Editing a minibinder against a DUF3301 domain-containing protein

The target was a DUF3301 domain-containing protein from Aeromonadales.

Target sequence: MTELLGLLALALLGAGLWQLRRQSEFANRWLVHYCRRQQLQLLSVYRYRFCRRQGRWLAHFRFEFSHDGLQHNEGDLWLSGLRVVEVSVPVLREPPSPML

Starting binder: NEIVDGLKEVYELVDDEEEKETLQMLIDMADMIMENFEEMMEAAAEEGSEESAEEVMMIMMPKKIIKTTVKLLLAEAKAEKAHQ

Here is the predicted structure of the unmutated complex.
């Protein structure tokens, strides 16, 4: 029993760490493309927290970007697994809505 | 979820409190991890590209390992219960 429980714990831990790594890689790739399309300079991306919305766990990433190369702005990205749920940037005019 | 359900069945067969606590932690981890795998598989299926085929393989292998380990745990728990 103990040996199999240990094996399962290691397998789940390994799978979980792999999932976190893949999710961060996806967030970075997605934001690079997003910022290129918006003519923004992506400065940094980092995992901020996990949150629960509508019975689902979401990964909340934050990213820093620059529009003019002089000022820093911060945006938010929410992922469910490897799927973008929402992206938010601080703008006065509404950007085009992302399609799900 | 076959994996989570299997672990819950093991939980009901085990009498040791420390093993039950470990199993509860593993059930919670497995529930989150399997949910994430399901969502990753859905995303890959929606794209339907050959680039996503590698992603599917990287999901299926750990899932099979975990499933096999749970089946072995269930078989062991049933065997121990039968000797009581």
């Amino acid at each position: 029993m103990t040996e199999l429980l240990g094996l399962l714990a290691l397998a789940l831990l390994g799978a979980g760490l792999w999932q976190l790594r893949r999710q961060s890689e996806f967030a970075n790739r997605w934001l690079v493309h997003y910022c290129r399309r918006q003519q923004l300079q992506l400065l940094s991306v980092y995992r901020y927290r996990f949150c629960r919305r509508q019975g689902r766990w979401l990964a909340h990433f934050r990213f820093e970007f620059s529009h003019d190369g002089l000022q820093h702005n911060e945006g938010d990205l929410w992922l469910s697994g490897l799927r973008v749920v929402e992206v938010s940037v601080p703008v006065l005019r509404e950007p085009p809505s992302p399609m799900l | 979820n076959e994996i989570v359900d299997g672990l819950k069945e093991v939980y009901e067969l085990v009498d040791d409190e420390e093993e039950k606590e470990t199993l509860q932690m593993l059930i919670d981890m497995a529930d989150m991890i399997m949910e994430n795998f399901e969502e990753m598989m859905e995303a890959a299926a929606e794209e339907g590209s050959e680039e996503s085929a590698e992603e599917v393989m990287m999901i299926m292998m750990p899932k099979k390992i975990i499933k096999t380990t749970v089946k072995l745990l269930l078989a062991e728990a049933k065997a121990e219960k039968a000797h009581q």

Nothing here was measured; structures and binding outcomes alike are computed predictions.

The first mutant combined I66E and A77G in binder helix 3, where Ile66 lay against target Leu12 and Ala77 grazed target Met1. The predicted call was far worse. No reliable binding pose emerged. A carboxylate beside leucine would be costly to bury and glycine can weaken a helix, so either edit may have contributed.

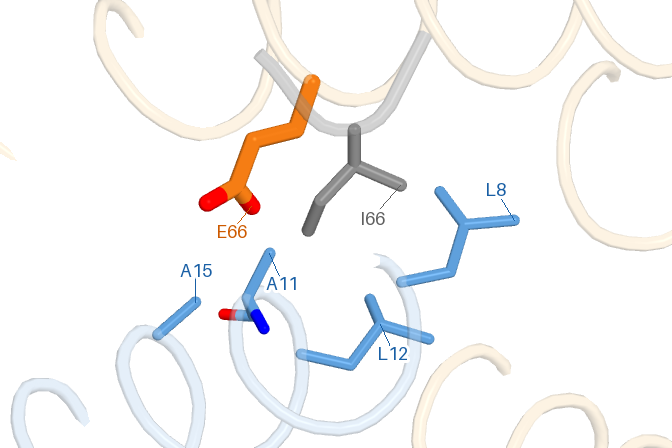
I66E, with the old side chain gray, the new one orange and target Leu8, Ala11, Leu12 and Ala15 blue. Here and below, any dashes link polar atoms that lie close in one sampled model; only those that persist from model to model count as bonds in the text.

Y11R in helix 1 and A43V in helix 2 replaced residues with no steady target contact. Set against the running best, this mutant was predicted to bind about equally. Val43 reached target Arg83, and binder Asp31, Met32 and Glu35 engaged target Arg52, Phe50 and Arg56, respectively. These additions brought no evident benefit.

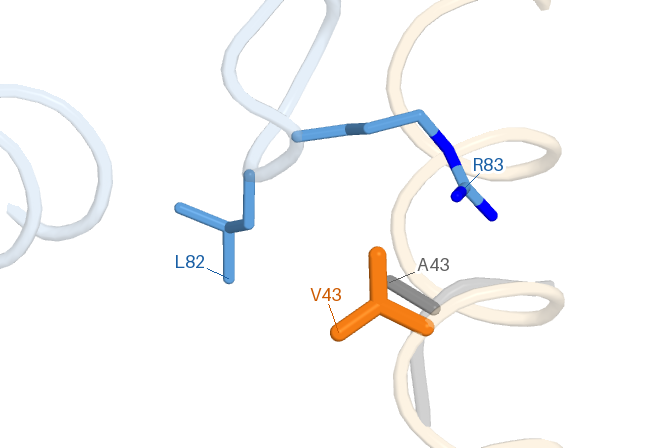
A43V with target Leu82 and Arg83.

E19H and L26H both fell in helix 2. Glu19 had skimmed target Met1, Thr2 and Leu5, while Leu26 rested on target Leu8, Ala9 and Leu12. Modelled binding showed essentially no change from the running best. His19 hydrogen-bonded to target Thr2, and His26 kept the leucine's partners while bonding to the target Leu5 backbone. These gains may have offset packing lost by binder Ala30 and Leu73.

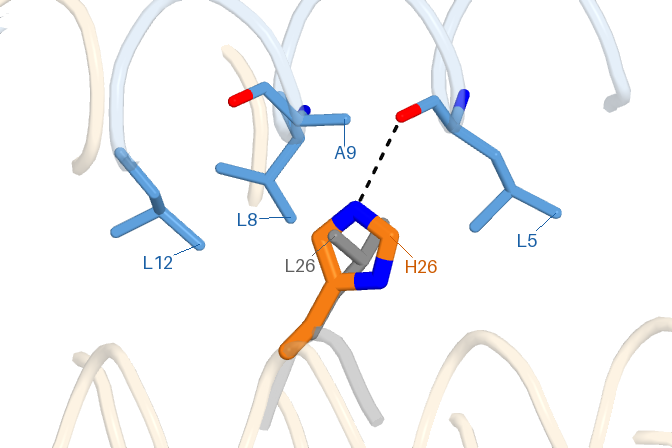
L26H with target Leu5, Leu8, Ala9 and Leu12.

M58Q and E76Y altered helix 3. Met58 touched target Trp18, and Glu76 touched target Met1 and Leu4, hydrogen-bonding to the Met1 backbone. Between this mutant and the running best, the prediction favored neither. Gln58 stayed on Trp18, Tyr76 kept only the Met1 packing, and binder Glu39 paired with target Arg56. The lost hydrogen bond seemed dispensable.

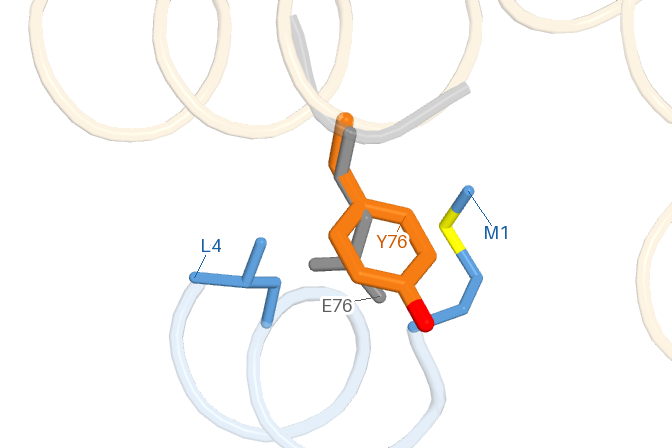
E76Y with target Met1 and Leu4.

P62M and L73I were also in helix 3. Pro62 had no lasting target contact, whereas Leu73 sat among target Leu4, Leu5 and Leu8. Predicted binding strength grew, and the mutant became the running best. Ile73 kept the same partners, and Met62 reached target Ala15 and Trp18. Covering that nonpolar surface, perhaps with a steadier helix once proline was gone, was a plausible cause, though the edits were not separated.

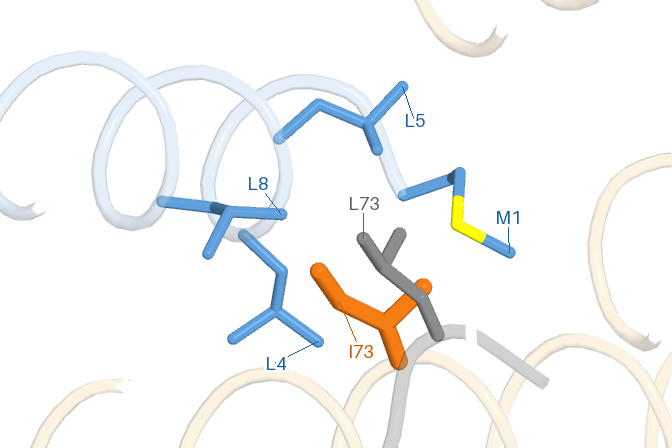
L73I with target Met1, Leu4, Leu5 and Leu8.

F37E in helix 2 came with I66L in helix 3. Phe37 covered target Ala15, Trp18 and Gln19, and Ile66 met target Leu12. Taking on this pair was predicted to cost binding. Glu37 only brushed Gln19, and binder Met62 lost Trp18, although Leu66 added target Ala11. Exchanging an aromatic ring for a charge on a largely nonpolar patch seemed the likelier cause.

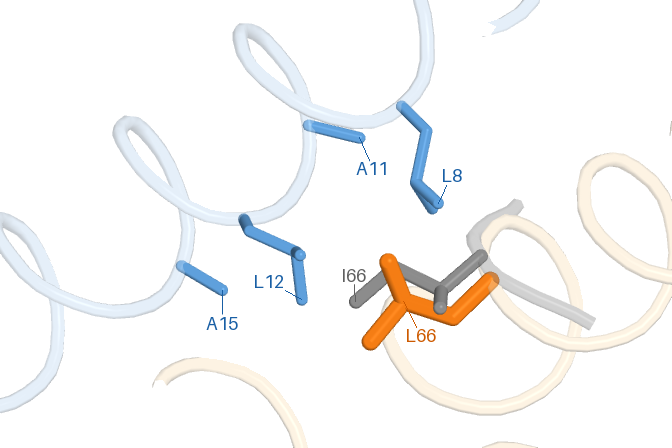
I66L with target Leu8, Ala11, Leu12 and Ala15.

M62F and I73L changed the helix 3 residues facing target Ala15 and Trp18, and target Leu4, Leu5 and Leu8, respectively. The computed call was no real difference. Phe62 kept both partners and added target Gly14, while Leu73 matched isoleucine's contacts. Restoring leucine without an evident penalty suggested that position 62 explained the earlier gain.

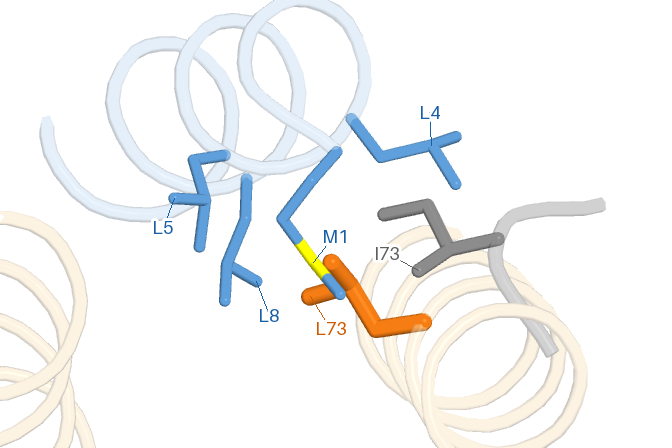
I73L with target Met1, Leu4, Leu5 and Leu8.

L7I edited a helix 1 contact with target Leu8, and E55A a helix 3 contact with target Trp18. The mutant was modelled as roughly equivalent to the running best. Both new residues kept those partners, with small packing shifts elsewhere, so the charge at position 55 appeared unnecessary.

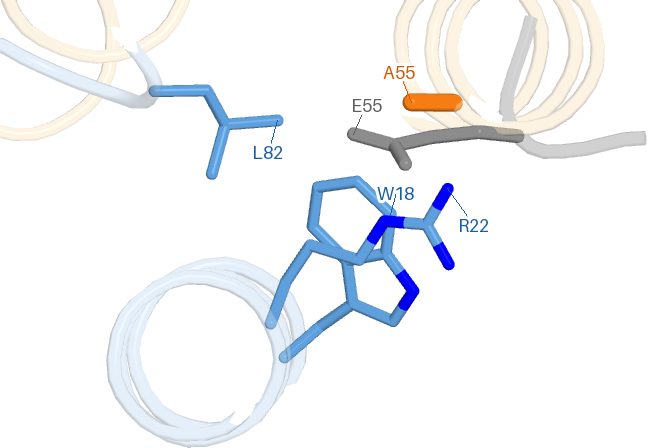
E55A with target Trp18, Arg22 and Leu82.

E35W and N36S were neighbors in helix 2. Glu35 lightly touched target Arg56, and Asn36 packed against and hydrogen-bonded to target Gln19. Predicted binding neither advanced nor regressed appreciably. Trp35 lay against Arg56 and Ser36 preserved the hydrogen bond, which may have been all that position needed.

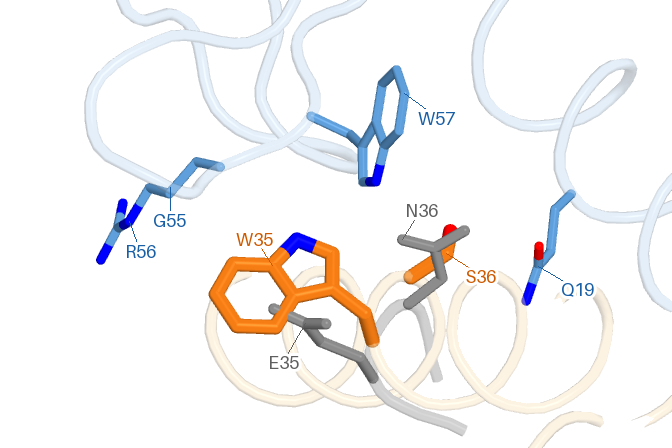
E35W and N36S with target Gln19, Gly55, Arg56 and Trp57.

E42H in helix 2 replaced a glancing contact with target Arg83, and I73S in helix 3 replaced the residue on target Leu4, Leu5 and Leu8. Neither mutant nor running best was clearly the better predicted binder. His42 made no steady contact and Ser73 only grazed target Met1 and Leu4. Binder Glu19 and Thr22 moved onto target Leu5, possibly compensating.

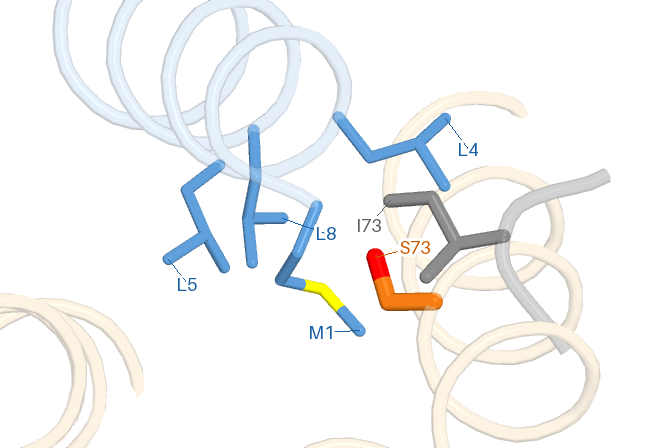
I73S with target Met1, Leu4, Leu5 and Leu8.

T22S in helix 2 accompanied E55P in helix 3. Thr22 had skirted target Leu5, and Glu55 lay on target Trp18. Computed binding strength persisted at about the same level. Ser22 lost its slight contact, while Pro55 touched target Trp18 and Arg22, again suggesting that glutamate was not required.

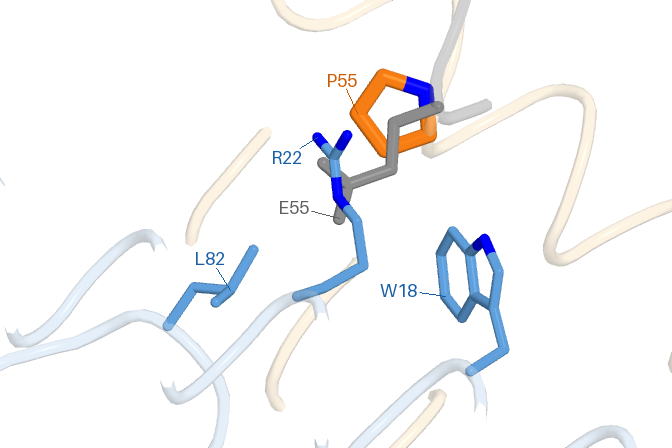
E55P with target Trp18, Arg22 and Leu82.

I33P in helix 2 was paired with E55M in helix 3. Ile33 touched target Leu12 and Gly16 and made a backbone hydrogen bond to target Gln19; Glu55 touched target Trp18. The predicted result was a large improvement in binding, and this became the running best. Pro33 kept only the backbone bond, and Met55 spanned target Trp18 and Leu82. Binder Asp31 and Met32 gained target Trp57 and Phe50, although binder Phe37 lost Trp18. Proline may have reshaped helix 2 toward the target's strands while methionine extended the nonpolar packing, but neither edit was tested alone.

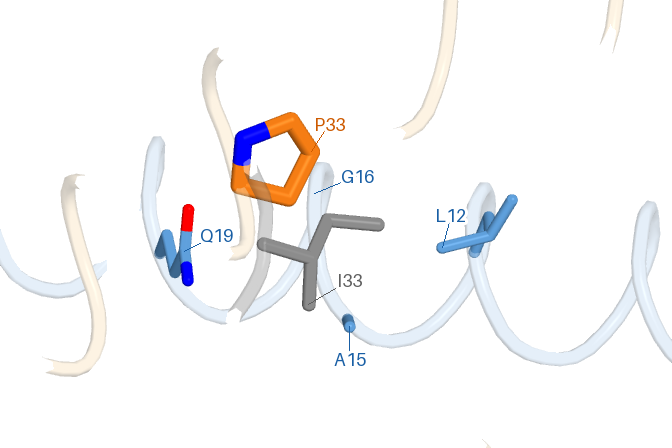
I33P with target Leu12, Ala15, Gly16 and Gln19.

A43V changed a helix 2 contact with target Leu82, and I73T the helix 3 contact with target Leu4, Leu5 and Leu8. The predicted call was about even. Val43 met target Arg83, and Thr73 touched only target Met1. Binder Glu39 and Glu42 lost their salt bridges to Arg83, so those pairings seemed expendable.

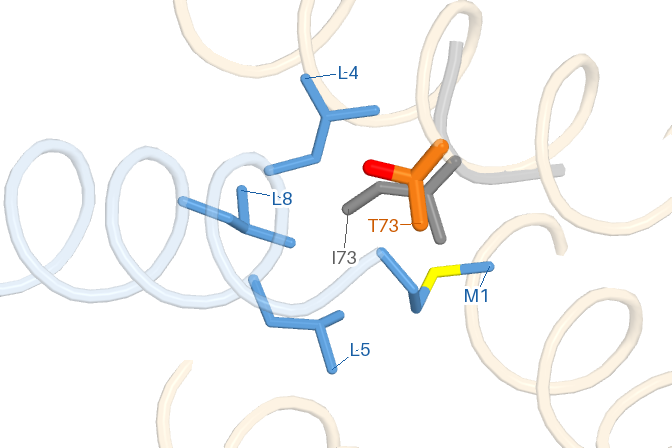
I73T with target Met1, Leu4, Leu5 and Leu8.

E35A and N36K revisited helix 2. Glu35 now formed a salt bridge with target Arg52, lay against target Arg56 and Trp57, and hydrogen-bonded to the Trp57 backbone. Asn36 bonded to target Gln19. Against the running best, this was a far weaker predicted binder. Ala35 had no stable contact, Lys36 made only fleeting ones, and binder Asp31 lost Trp57. Removing an acid and adding a base near the target's arginines probably undid this polar network.

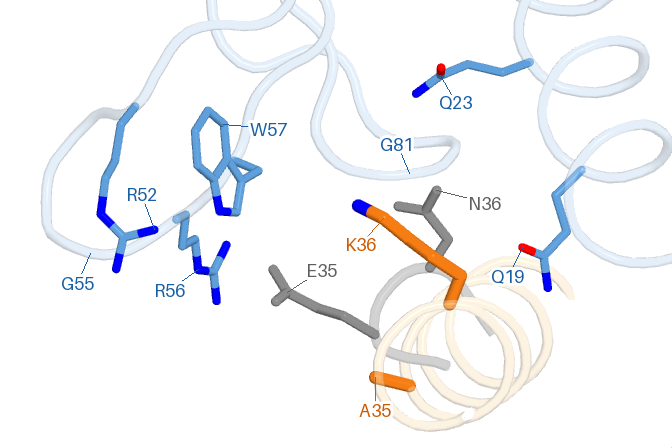
N36K and E35A with target Gln19, Gln23, Arg52, Gly55, Arg56, Trp57 and Gly81.

M58Q and I66V altered helix 3 residues resting on target Trp18 and Leu12, respectively. Modelled binding was practically unchanged from the running best. Both contacts survived, and binder Phe37 regained Trp18. A smaller nonpolar side chain apparently sufficed at position 66.

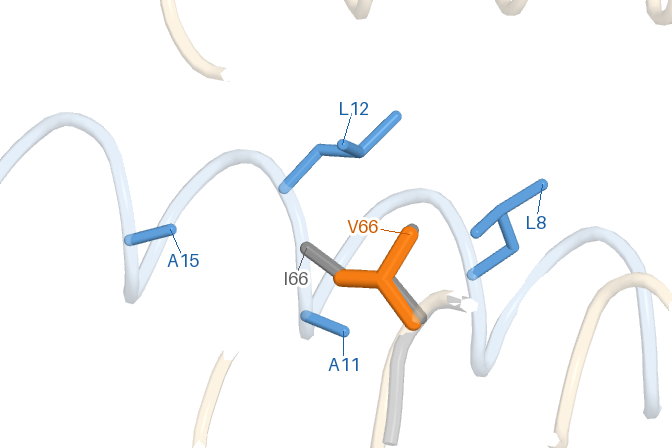
I66V with target Leu8, Ala11, Leu12 and Ala15.

E42K in helix 2 replaced a salt-bridge partner of target Arg83, and V70T in helix 3 a contact with target Leu8. Of mutant and running best, neither was predicted to bind clearly better. Lys42 sat near the like-charged target Arg56, and Thr70 scarcely reached Leu8. Binder Ile66 spread onto target Leu8 and Ala11, but the contacts did not explain why the charge reversal was tolerated.

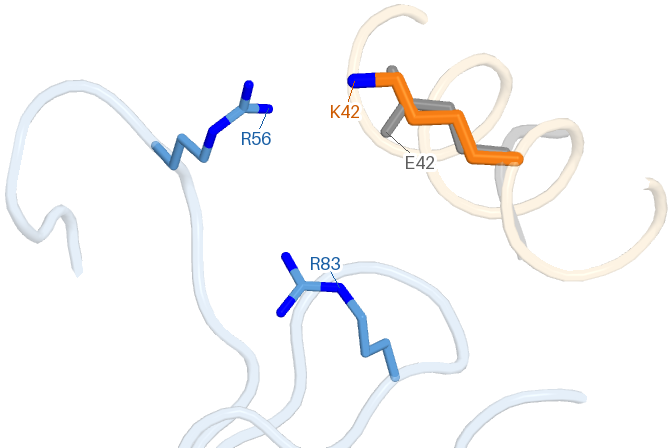
E42K with target Arg56 and Arg83.

L26R and E39Q lay in helix 2. Leu26 nestled against target Leu5, Leu8 and Ala9, while Glu39 hydrogen-bonded to target Ser80 and paired with target Arg83. Predicted binding strength shrank sharply, leaving no trustworthy pose. Histidine had been tolerated at position 26, so the problem may have been a long, fully charged side chain among leucines. Neutralizing Glu39 could also have contributed.

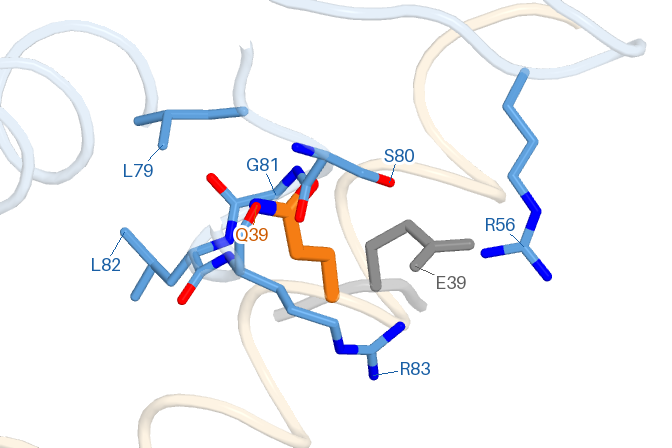
E39Q, laid onto the earlier design's pose, with target Arg56, Leu79, Ser80, Gly81, Leu82 and Arg83.

E35Y in helix 2 replaced the residue engaging target Arg52, Arg56 and Trp57, and L72S in helix 3 the one against target Leu4. Adopting these edits was predicted to bring a large loss of binding. Ser72 still touched Leu4, but Tyr35 lay on target Leu12, Ala15 and Gly16, and binder Asp31 and Met32 left Trp57. The shifted pose suggested that Glu35 had helped set the position of helix 2. Tryptophan had been tolerated there only before that network formed.

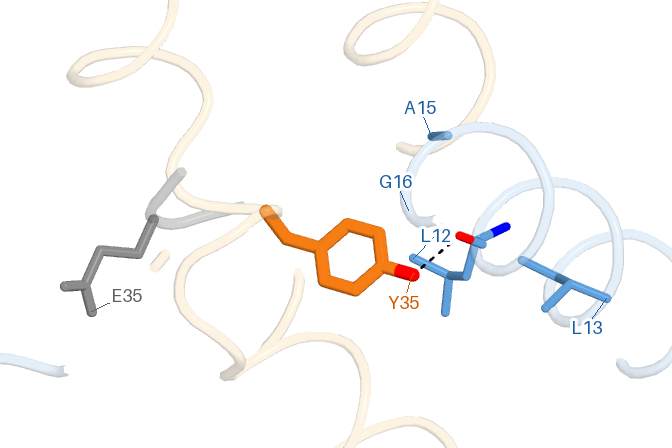
E35Y, with the old binder laid onto the new pose, and target Leu12, Leu13, Ala15 and Gly16.

The overall best design carried I33P, E55M, P62M and L73I. It was predicted to bind far better than the start, with a confidently modelled interface.

Final binder: NEIVDGLKEVYELVDDEEEKETLQMLIDMADMPMENFEEMMEAAAEEGSEESAEMVMMIMMMKKIIKTTVKLILAEAKAEKAHQ

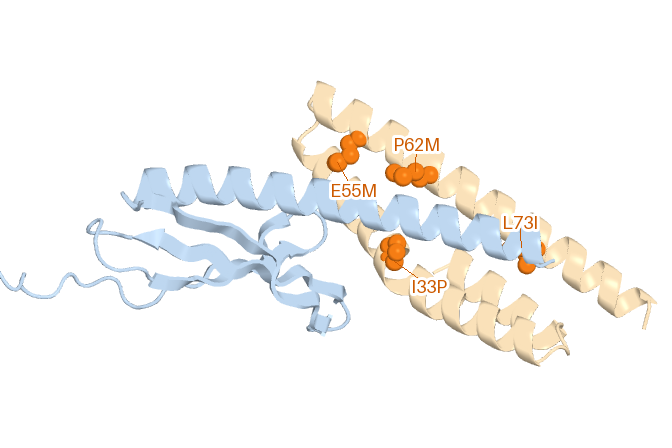
The final complex, with the target pale blue, the binder pale orange and side chains differing from the start as orange spheres.

For this target, the predictions favored nonpolar cover along the helical stretch from Leu4 to Trp18. Binder Leu26 and Ile66 helped cover its leucines, and Phe37, Met55 and Met62 lay around target Ala15 and Trp18. Position 62 accepted methionine or phenylalanine, position 66 isoleucine or valine, and position 26 leucine or histidine. Positions 58, 70 and 73 tolerated polar residues.

Toward the target's strands, the predictions favored the arrangement that came with Pro33 and Met55: binder Asp31 and Met32 at target Trp57, binder Glu35 at target Arg52, and a small hydrogen-bonding residue at position 36 facing target Gln19. The salt bridges to target Arg83 mattered less. They disfavored mutants that placed a charge at 26, 37 or 66, put lysine at 36, or replaced Glu35 once its network had formed, although each of these was seen only alongside a second edit.